The binder covers a patch of strands and adjoining loops on YcfA, a predicted bacterial RNA-binding protein of the HicA-like mRNA interferase family. The patch mixes exposed hydrophobic side chains with acidic and basic ones. The binder is an antibody Fv, with VH and VL each numbered sequentially along the chain shown. All structures and outcomes here are computed, and only experiments could confirm them.

Target: MNYREITRKLMALGCDELPRRGGGSHRKWFNPITQRVTSLPDWGSRDLKPGTIRAAMRQLGIEWKAFENLSKKQPMDEAKGTNPPCKSPPE

Starting design: VH: EVQLQESGPSLVKPSQTLSLTCSVTGVSITSGYWNWIRKFPGNKFEYMGYIDLDGDTFYNPSLKSRISFTRDTSKNQFYLKLNSVTTEDTATYYCAIVHGRIWGAGTTVTVSS VL: DVVMTQSPVSLPVSLGDQASISCRSSQSLLYDNGETYLHWFLQKPGQSPKLLIYKVSNLASGVPDRFSGSGSGTDFTFKISRVEAEDLGVYFCFQTLSGPYTFGGGTKLEIK

A model of the two together, with the target as the first chain:
């Protein structure tokens, strides 16, 4: 699963990307339900290691099953900057 | 629930160092993105910078030579130091999480001789 | 630095009126992910700031739907459909696209 695929799922869960400040490859993501932040490497089309993805979900407070069970449906790029509600399961 | 609370002196003399503490409850500071913001008299806010989940810092360039942030993960606190203060540093100082979603109560600091 | 210009400075209203506040940025606040990083918060006297709207139009948790935000690029609008007494205070726009993050000058909402 590459960065784009992971972050589509995060957006569907209502998580927010924090804009990059420098030219580094890592992007910050925020879960407004848990108030937690994680750092994800943006390796373009290259897959991230499963352990890296699982660690990011734990750090955001997202249950692995909630992340794993998400539809593969792409975010609507025509959306006017409206985020879907964050749907992370409680706990 | 996540809560933030500022603490420190209410009065500091010019040329001294202002030191403030933000105490965090409800989430570990190693999981968050921690900001300092101040409000001057006259409803003027200034973003001072952040310390992130990895302990990396950003400082507003206008303050860069005078400011530093640190944290103590065992106390779940993060800190502001502002060196060489002047009366222009008189403000209410806030800690806040990402995008100002949660703010502390604020602490008013007066710089006066 | 991104300059945030907010108007009006003071907005006297009667209870039940609509209120409208403008915010303009010196640069686009659109990021490469398609999101726009412009937010609105309220500070009541003696209280800490409270986030109302994030990323242009999203209501923060617990914020009544009489509050709304709109706009794109550099021009943004915040509205209250029916002003209530609890809405009085100073409203600010705030951008988090480009460091240092910057704030509008505030709009004081007050009863006539």
């Amino acid at each position: 699963m590459n960065y784009r695929e992971i972050t589509r799922k995060l957006m569907a869960l209502g998580c927010d990307e924090l804009p990059r400040r420098g030219g580094g490859s890592h992007r910050k993501w925020f879960n407004p339900i848990t108030q937690r932040v994680t750092s994800l490497p943006d390796w373009g089309s290259r897959d991230l290691k499963p352990g890296t993805i699982r660690a990011a979900m734990r750090q955001l407070g997202i249950e692995w099953k909630a992340f794993e069970n998400l539809s593969k449906k792409q975010p609507m790029d025509e959306a006017k900057g409206t985020n879907p509600p964050c749907k992370s399961p409680p706990e | 629930e996540v809560q933030l609370q500022e603490s420190g002196p209410s009065l500091v003399k010019p040329s001294q160092t202002l030191s403030l503490t933000c105490s965090v409850t409800g989430v570990s500071i190693t999981s968050g993105y921690w900001n300092w913001i101040r409000k001057f008299p006259g409803n003027k806010f200034e973003y001072m910078g952040y310390i992130d989940l990895d302990g990396d810092t950003f400082y507003n360039p206008s303050l860069k030579s005078r400011i530093s942030f640190t944290r103590d993960t065992s106390k779940n606190q993060f800190y502001l130091k502002l060196n060489s203060v002047t009366t222009e540093d008189t403000a209410t100082y806030y800690c806040a999480i990402v995008h100002g979603r949660i703010w502390g109560a604020g602490t008013t600091v007066t710089v006066s001789s | 630095d991104v300059v945030m210009t907010q108007s009006p400075v003071s907005l006297p209203v009667s209870l039940g009126d609509q209120a409208s506040i403008s915010c303009r940025s010196s640069q686009s606040l659109l990021y490469d992910n398609g999101e726009t990083y412009l937010h609105w918060f309220l500070q009541k006297p003696g209280q800490s700031p409270k986030l109302l709207i994030y990323k242009v139009s999203n209501l923060a948790s617990g914020v009544p739907d009489r509050f709304s935000g709109s706009g794109s690029g550099t021009d943004f609008t915040f509205k209250i459909s029916r002003v209530e007494a609890e809405d009085l205070g100073v409203y600010f726009c705030f951008q988090t696209l480009s460091g240092p993050y910057t704030f509008g000058g505030g709009t004081k909402l007050e009863i006539k």

## Design 1: VL Thr96Phe

Problem: VL Thr96, in CDR-L3, only grazes target Pro19. What does an aromatic ring do here?

Solution: Computed binding holds steady, and the start remains the running best. Phe96 does rest against Pro19, but VH His99 loses target Leu18 amid other shifts, so gains and losses may cancel.

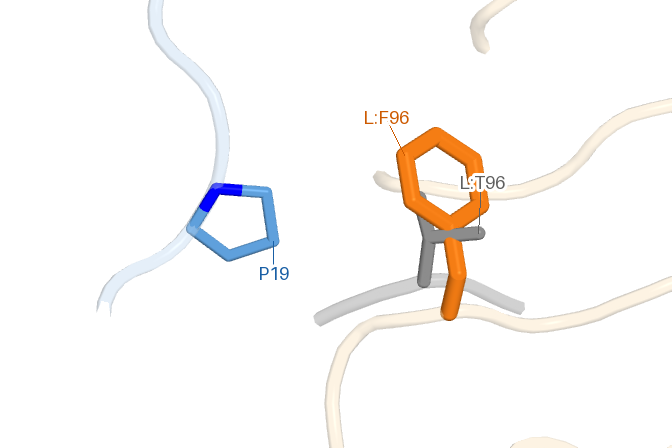
VL Thr96Phe beside target Pro19, with the old side chain gray, the new one orange and target residues blue. These views use one predicted model apiece and draw its polar contacts as dashes; the text counts only contacts that most of the models share.

## Design 2: VL Tyr31Leu

Problem: VL Tyr31, in CDR-L1, lies against target Glu17 and Pro19 and hydrogen-bonds to the backbone of Arg20. How does leucine compare?

Solution: This design is expected to be a much weaker binder and is dropped. Leu31 still touches Glu17 and Pro19, but has no hydroxyl for the backbone bond. Losing that bond, along with the flat ring, probably explains the cost.

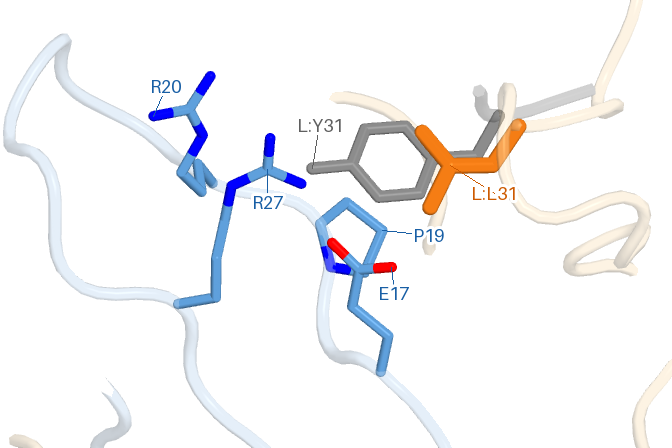
VL Tyr31Leu with target Glu17, Pro19, Arg20 and Arg27.

## Design 3: VL Asn58Lys

Problem: VL Asn58, in CDR-L2, brushes target Thr82 and Asn83. Does a positive charge here matter?

Solution: The ranking hardly moves, so Asn58 stays. Lys58 finds no lasting partner on the target, suggesting that this peripheral position contributes little.

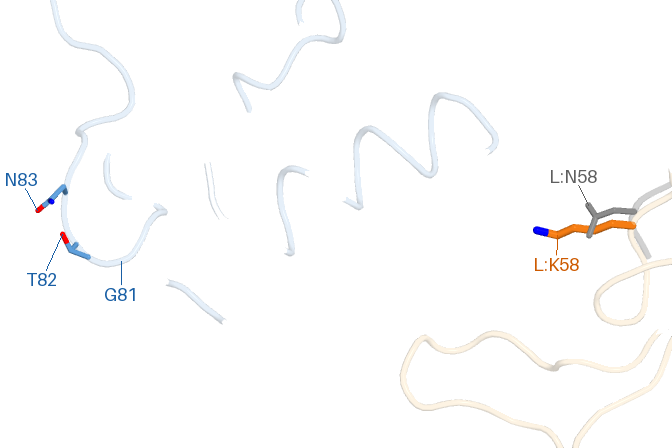
VL Asn58Lys near target Gly81, Thr82 and Asn83.

## Design 4: VL Tyr54Asn

Problem: VL Tyr54, a framework residue, makes only glancing contact with target Asp16. What happens with a small amide?

Solution: Computed binding goes up, making this the running best. Asn54 hydrogen-bonds to Asp16. The shorter side chain apparently places a donor where the carboxylate can use it, which tyrosine does not manage.

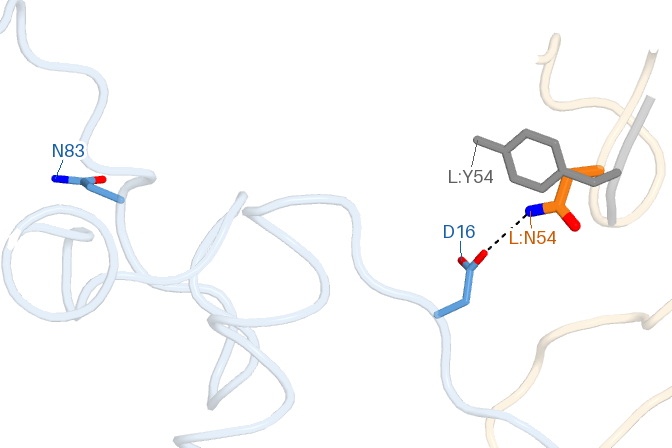
VL Tyr54Asn with target Asp16 and Asn83.

## Design 5: VH Arg101His

Problem: In the running best, VH Arg101 of CDR-H3 forms a salt bridge with target Asp16. What if histidine takes its place?

Solution: The design ranks about level and is not adopted. The salt bridge goes, but His101 settles against target Phe30 and VL Lys55 presses closer to Asp16. These contacts plausibly compensate.

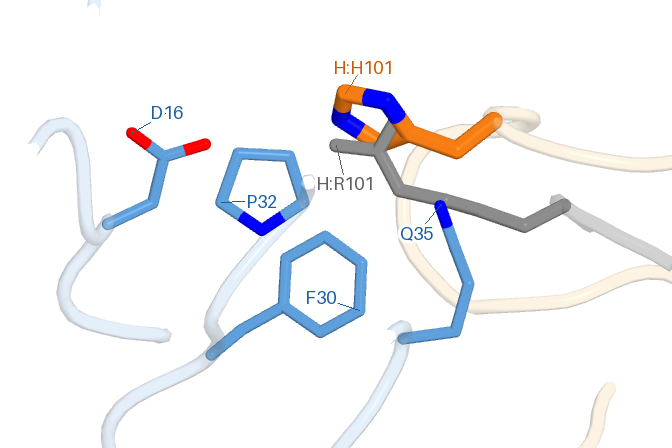
VH Arg101His among target Asp16, Phe30, Pro32 and Gln35.

## Design 6: VL Leu97Val

Problem: VL Leu97, in CDR-L3, sits against target Pro19. How does a shorter hydrophobic side chain fare?

Solution: Predicted binding is essentially unchanged, and Leu97 is retained. Val97 only just reaches Pro19, so close packing from this position seems to count for little.

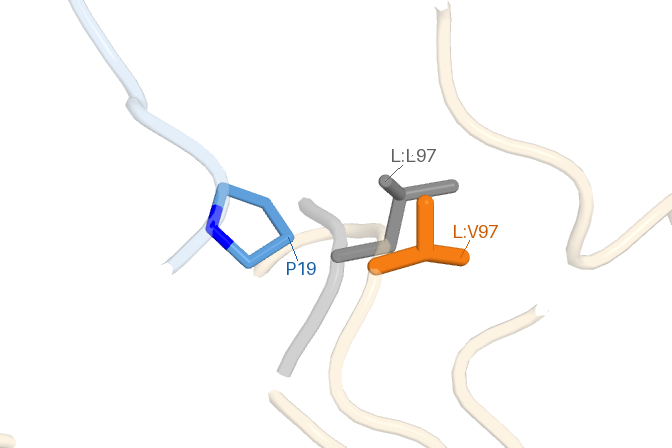
VL Leu97Val beside target Pro19.

## Design 7: VL Tyr31Leu

Problem: With VL Asn54 in place, VL Tyr31 still touches target Glu17 and Pro19 and bonds to the Arg20 backbone. What does leucine do in this background?

Solution: Computed binding falls sharply, and the mutation is discarded. Leu31 again keeps the packing but loses the backbone bond, and VL Asn54 also lets go of target Asp16. The repeat suggests that hydrophobic contact alone is insufficient here.

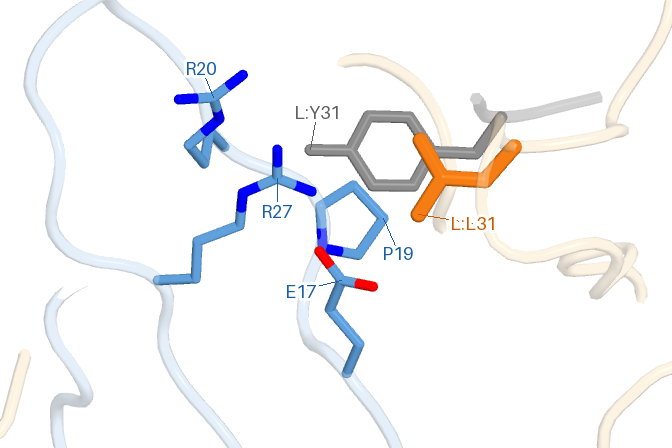
VL Tyr31Leu with target Glu17, Pro19, Arg20 and Arg27.

## Design 8: VL Tyr31Ala

Problem: Alanine would trim VL Tyr31, with its contacts to target Glu17, Pro19 and the Arg20 backbone, to a methyl group. How does the design respond?

Solution: It ranks far worse, so Tyr31 stays. The complex cannot be modelled reliably, leaving no new contacts to interpret. Removing both ring and hydroxyl probably takes away an anchor.

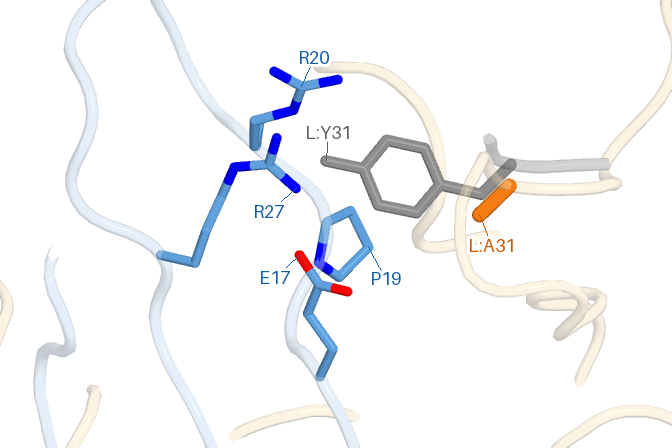
VL Tyr31Ala with target Glu17, Pro19, Arg20 and Arg27.

## Design 9: VL Asp32Glu

Problem: VL Asp32, in CDR-L1, forms a salt bridge with target Arg27 but also lies near the like-charged Glu17. What does a longer acid change?

Solution: Computed binding stays about the same, and the running best stands. Glu32 keeps the salt bridge and no longer sits close to Glu17, which suggests that the repulsion is mild.

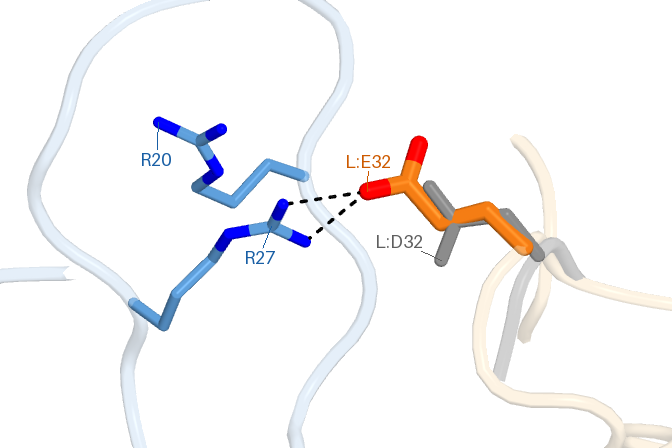
VL Asp32Glu with target Arg20 and Arg27.

## Design 10: VH Phe58Trp + VH Ile97Val + VH Arg101His + VL Leu59Arg

Problem: VH Phe58, in CDR-H2, lies against target Arg21. In CDR-H3, VH Ile97 touches Phe30 and Gln35, and VH Arg101 pairs with Asp16. VL Leu59, in CDR-L2, has no persistent contact. What do these mutations do together?

Solution: The combination is expected to be a stronger binder and becomes the running best. Trp58 stays on Arg21, Val97 keeps Phe30 but leaves Gln35, and His101 trades Asp16 for Phe30. Arg59 remains off the target. Elsewhere, VL Tyr101 gains a hydrogen bond to Arg21, and VL Lys55 closes in on Asp16.

Tryptophan's broader ring may suit arginine's flat, charged end, but no single mutation can take the credit. Only VH Arg101His has been tried alone, and it makes little difference there.

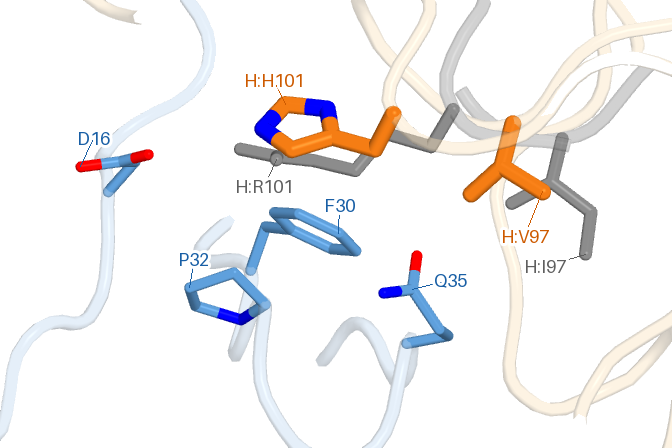
VH Arg101His + VH Ile97Val with target Asp16, Phe30, Pro32 and Gln35.

## Design 11: VH Ile102His

Problem: VH Ile102, in CDR-H3, rests against target Gln35. How does a polar ring compare?

Solution: Computed binding goes down, so Ile102 is kept. His102 still touches Gln35, and the contacts do not explain the decline.

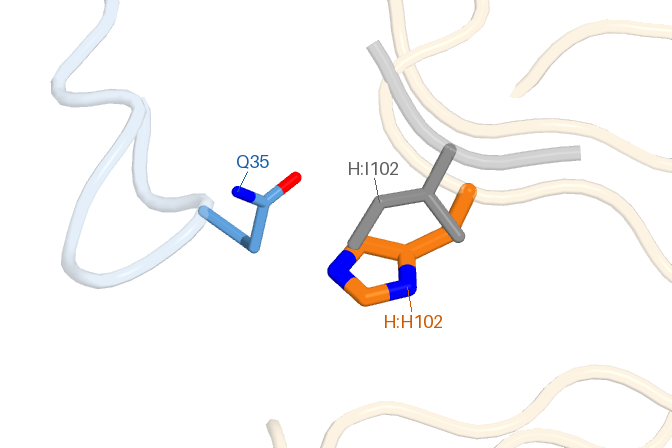
VH Ile102His beside target Gln35.

## Design 12: VH Val98Leu

Problem: VH Val98, in CDR-H3, nestles against target Leu18 and Phe30. What does a larger hydrophobic side chain do?

Solution: This one ranks worse and is set aside. Leu98 holds neither contact. VH Tyr33 also shifts from target Leu18 and Lys28 to Val37, and VH Tyr50 loses Arg21. Leucine is probably too bulky for the space and pushes the interface out of register.

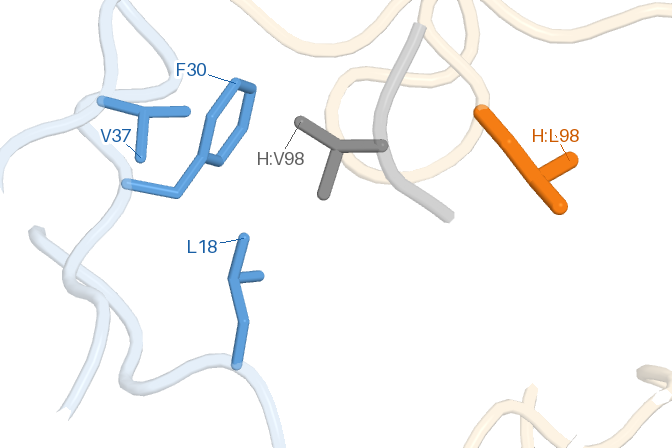
VH Val98Leu with target Leu18, Phe30 and Val37.

## Design 13: VH His101Ile

Problem: VH His101 leans on target Phe30. What follows from an aliphatic side chain here?

Solution: The result is expected to be a far weaker binder, and His101 stays. Ile101 still meets Phe30, while VL Lys55 loses its close packing with target Asp16. Arginine and histidine both offer flat, polar groups, so a branched, nonpolar side chain may be poorly suited to a spot near that acid.

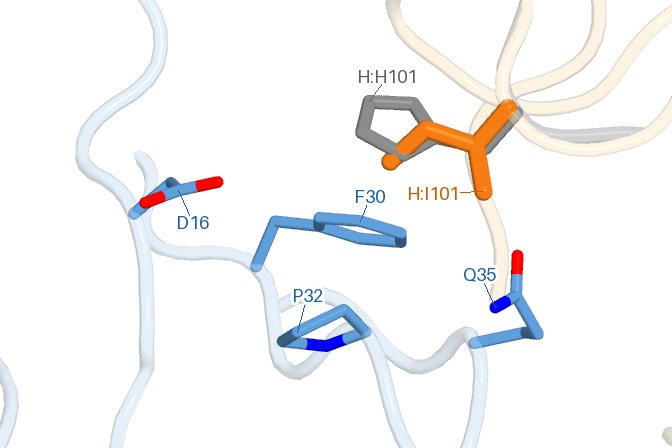
VH His101Ile among target Asp16, Phe30, Pro32 and Gln35.

## Design 14: VH Tyr50Met + VH Asp52Arg + VH Ile102Arg + VL Tyr31Val

Problem: In CDR-H2, VH Tyr50 touches target Arg21 and VH Asp52 forms a salt bridge with Lys28. VH Ile102 meets Gln35, while VL Tyr31 holds Glu17, Pro19 and the Arg20 backbone. What happens when all of them change?

Solution: Computed binding drops steeply, and none is carried forward. No trustworthy bound arrangement emerges. Losing VL Tyr31 could be enough, and VH Arg52 would put a positive charge beside Lys28, but the effects cannot be separated.

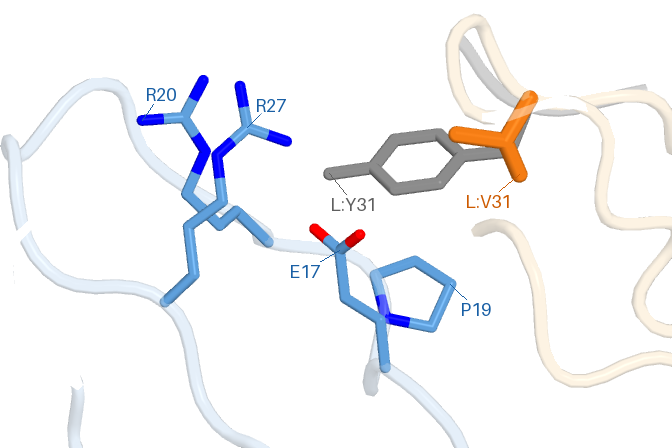
VL Tyr31Val, laid onto the earlier design's pose, with target Glu17, Pro19, Arg20 and Arg27.

## Design 15: VH Val98Ala

Problem: VH Val98 contacts target Leu18 and Phe30. What does a smaller side chain do?

Solution: The design ranks better and takes over as the running best. Ala98 keeps both contacts, and VH Val27 now reaches target Arg36, although VL Tyr101 loses its hydrogen bond to Arg21. Together with the leucine result, this suggests a tight space where less bulk lets the surfaces settle together.

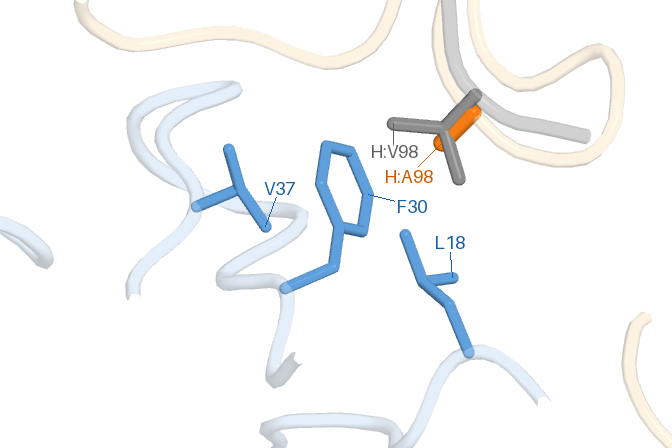
VH Val98Ala with target Leu18, Phe30 and Val37.

## What this target wants

Design 15 is the best overall, with a confidently modelled interface and far better computed binding than the start. It carries VH Phe58Trp + Ile97Val + Val98Ala + Arg101His and VL Tyr54Asn + Leu59Arg.

Final design: VH: EVQLQESGPSLVKPSQTLSLTCSVTGVSITSGYWNWIRKFPGNKFEYMGYIDLDGDTWYNPSLKSRISFTRDTSKNQFYLKLNSVTTEDTATYYCAVAHGHIWGAGTTVTVSS VL: DVVMTQSPVSLPVSLGDQASISCRSSQSLLYDNGETYLHWFLQKPGQSPKLLINKVSNRASGVPDRFSGSGSGTDFTFKISRVEAEDLGVYFCFQTLSGPYTFGGGTKLEIK

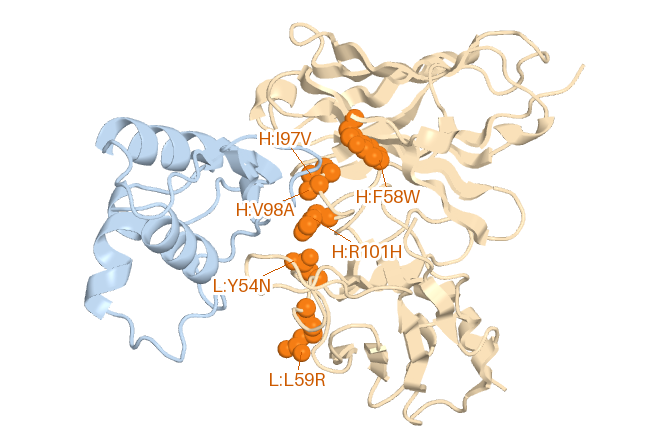
The whole final complex, with the target pale blue, the binder pale orange and side chains that differ from the start as orange spheres.

The predictions favor tyrosine at VL 31, lying across target Glu17 and Pro19 and bonding to the Arg20 backbone. At the hydrophobic patch of target Leu18 and Phe30, they favor a small side chain at VH 98, with alanine ahead of valine and leucine behind both. Near target Asp16, they favor polar partners: asparagine at VL 54, and histidine or arginine at VH 101.

The modelled interface also pairs VL Lys55 with target Asp16, VH Asp52 with Lys28, and an acid at VL 32 with Arg27, while VH Tyr50 and Trp58 lie against Arg21. The individual worth of these contacts is untested. The swaps tried at VL 58, 96 and 97 make little difference.

The predictions argue against replacing VL Tyr31 with an aliphatic residue, crowding VH 98, putting isoleucine at VH 101, or exchanging VH Ile102 for histidine.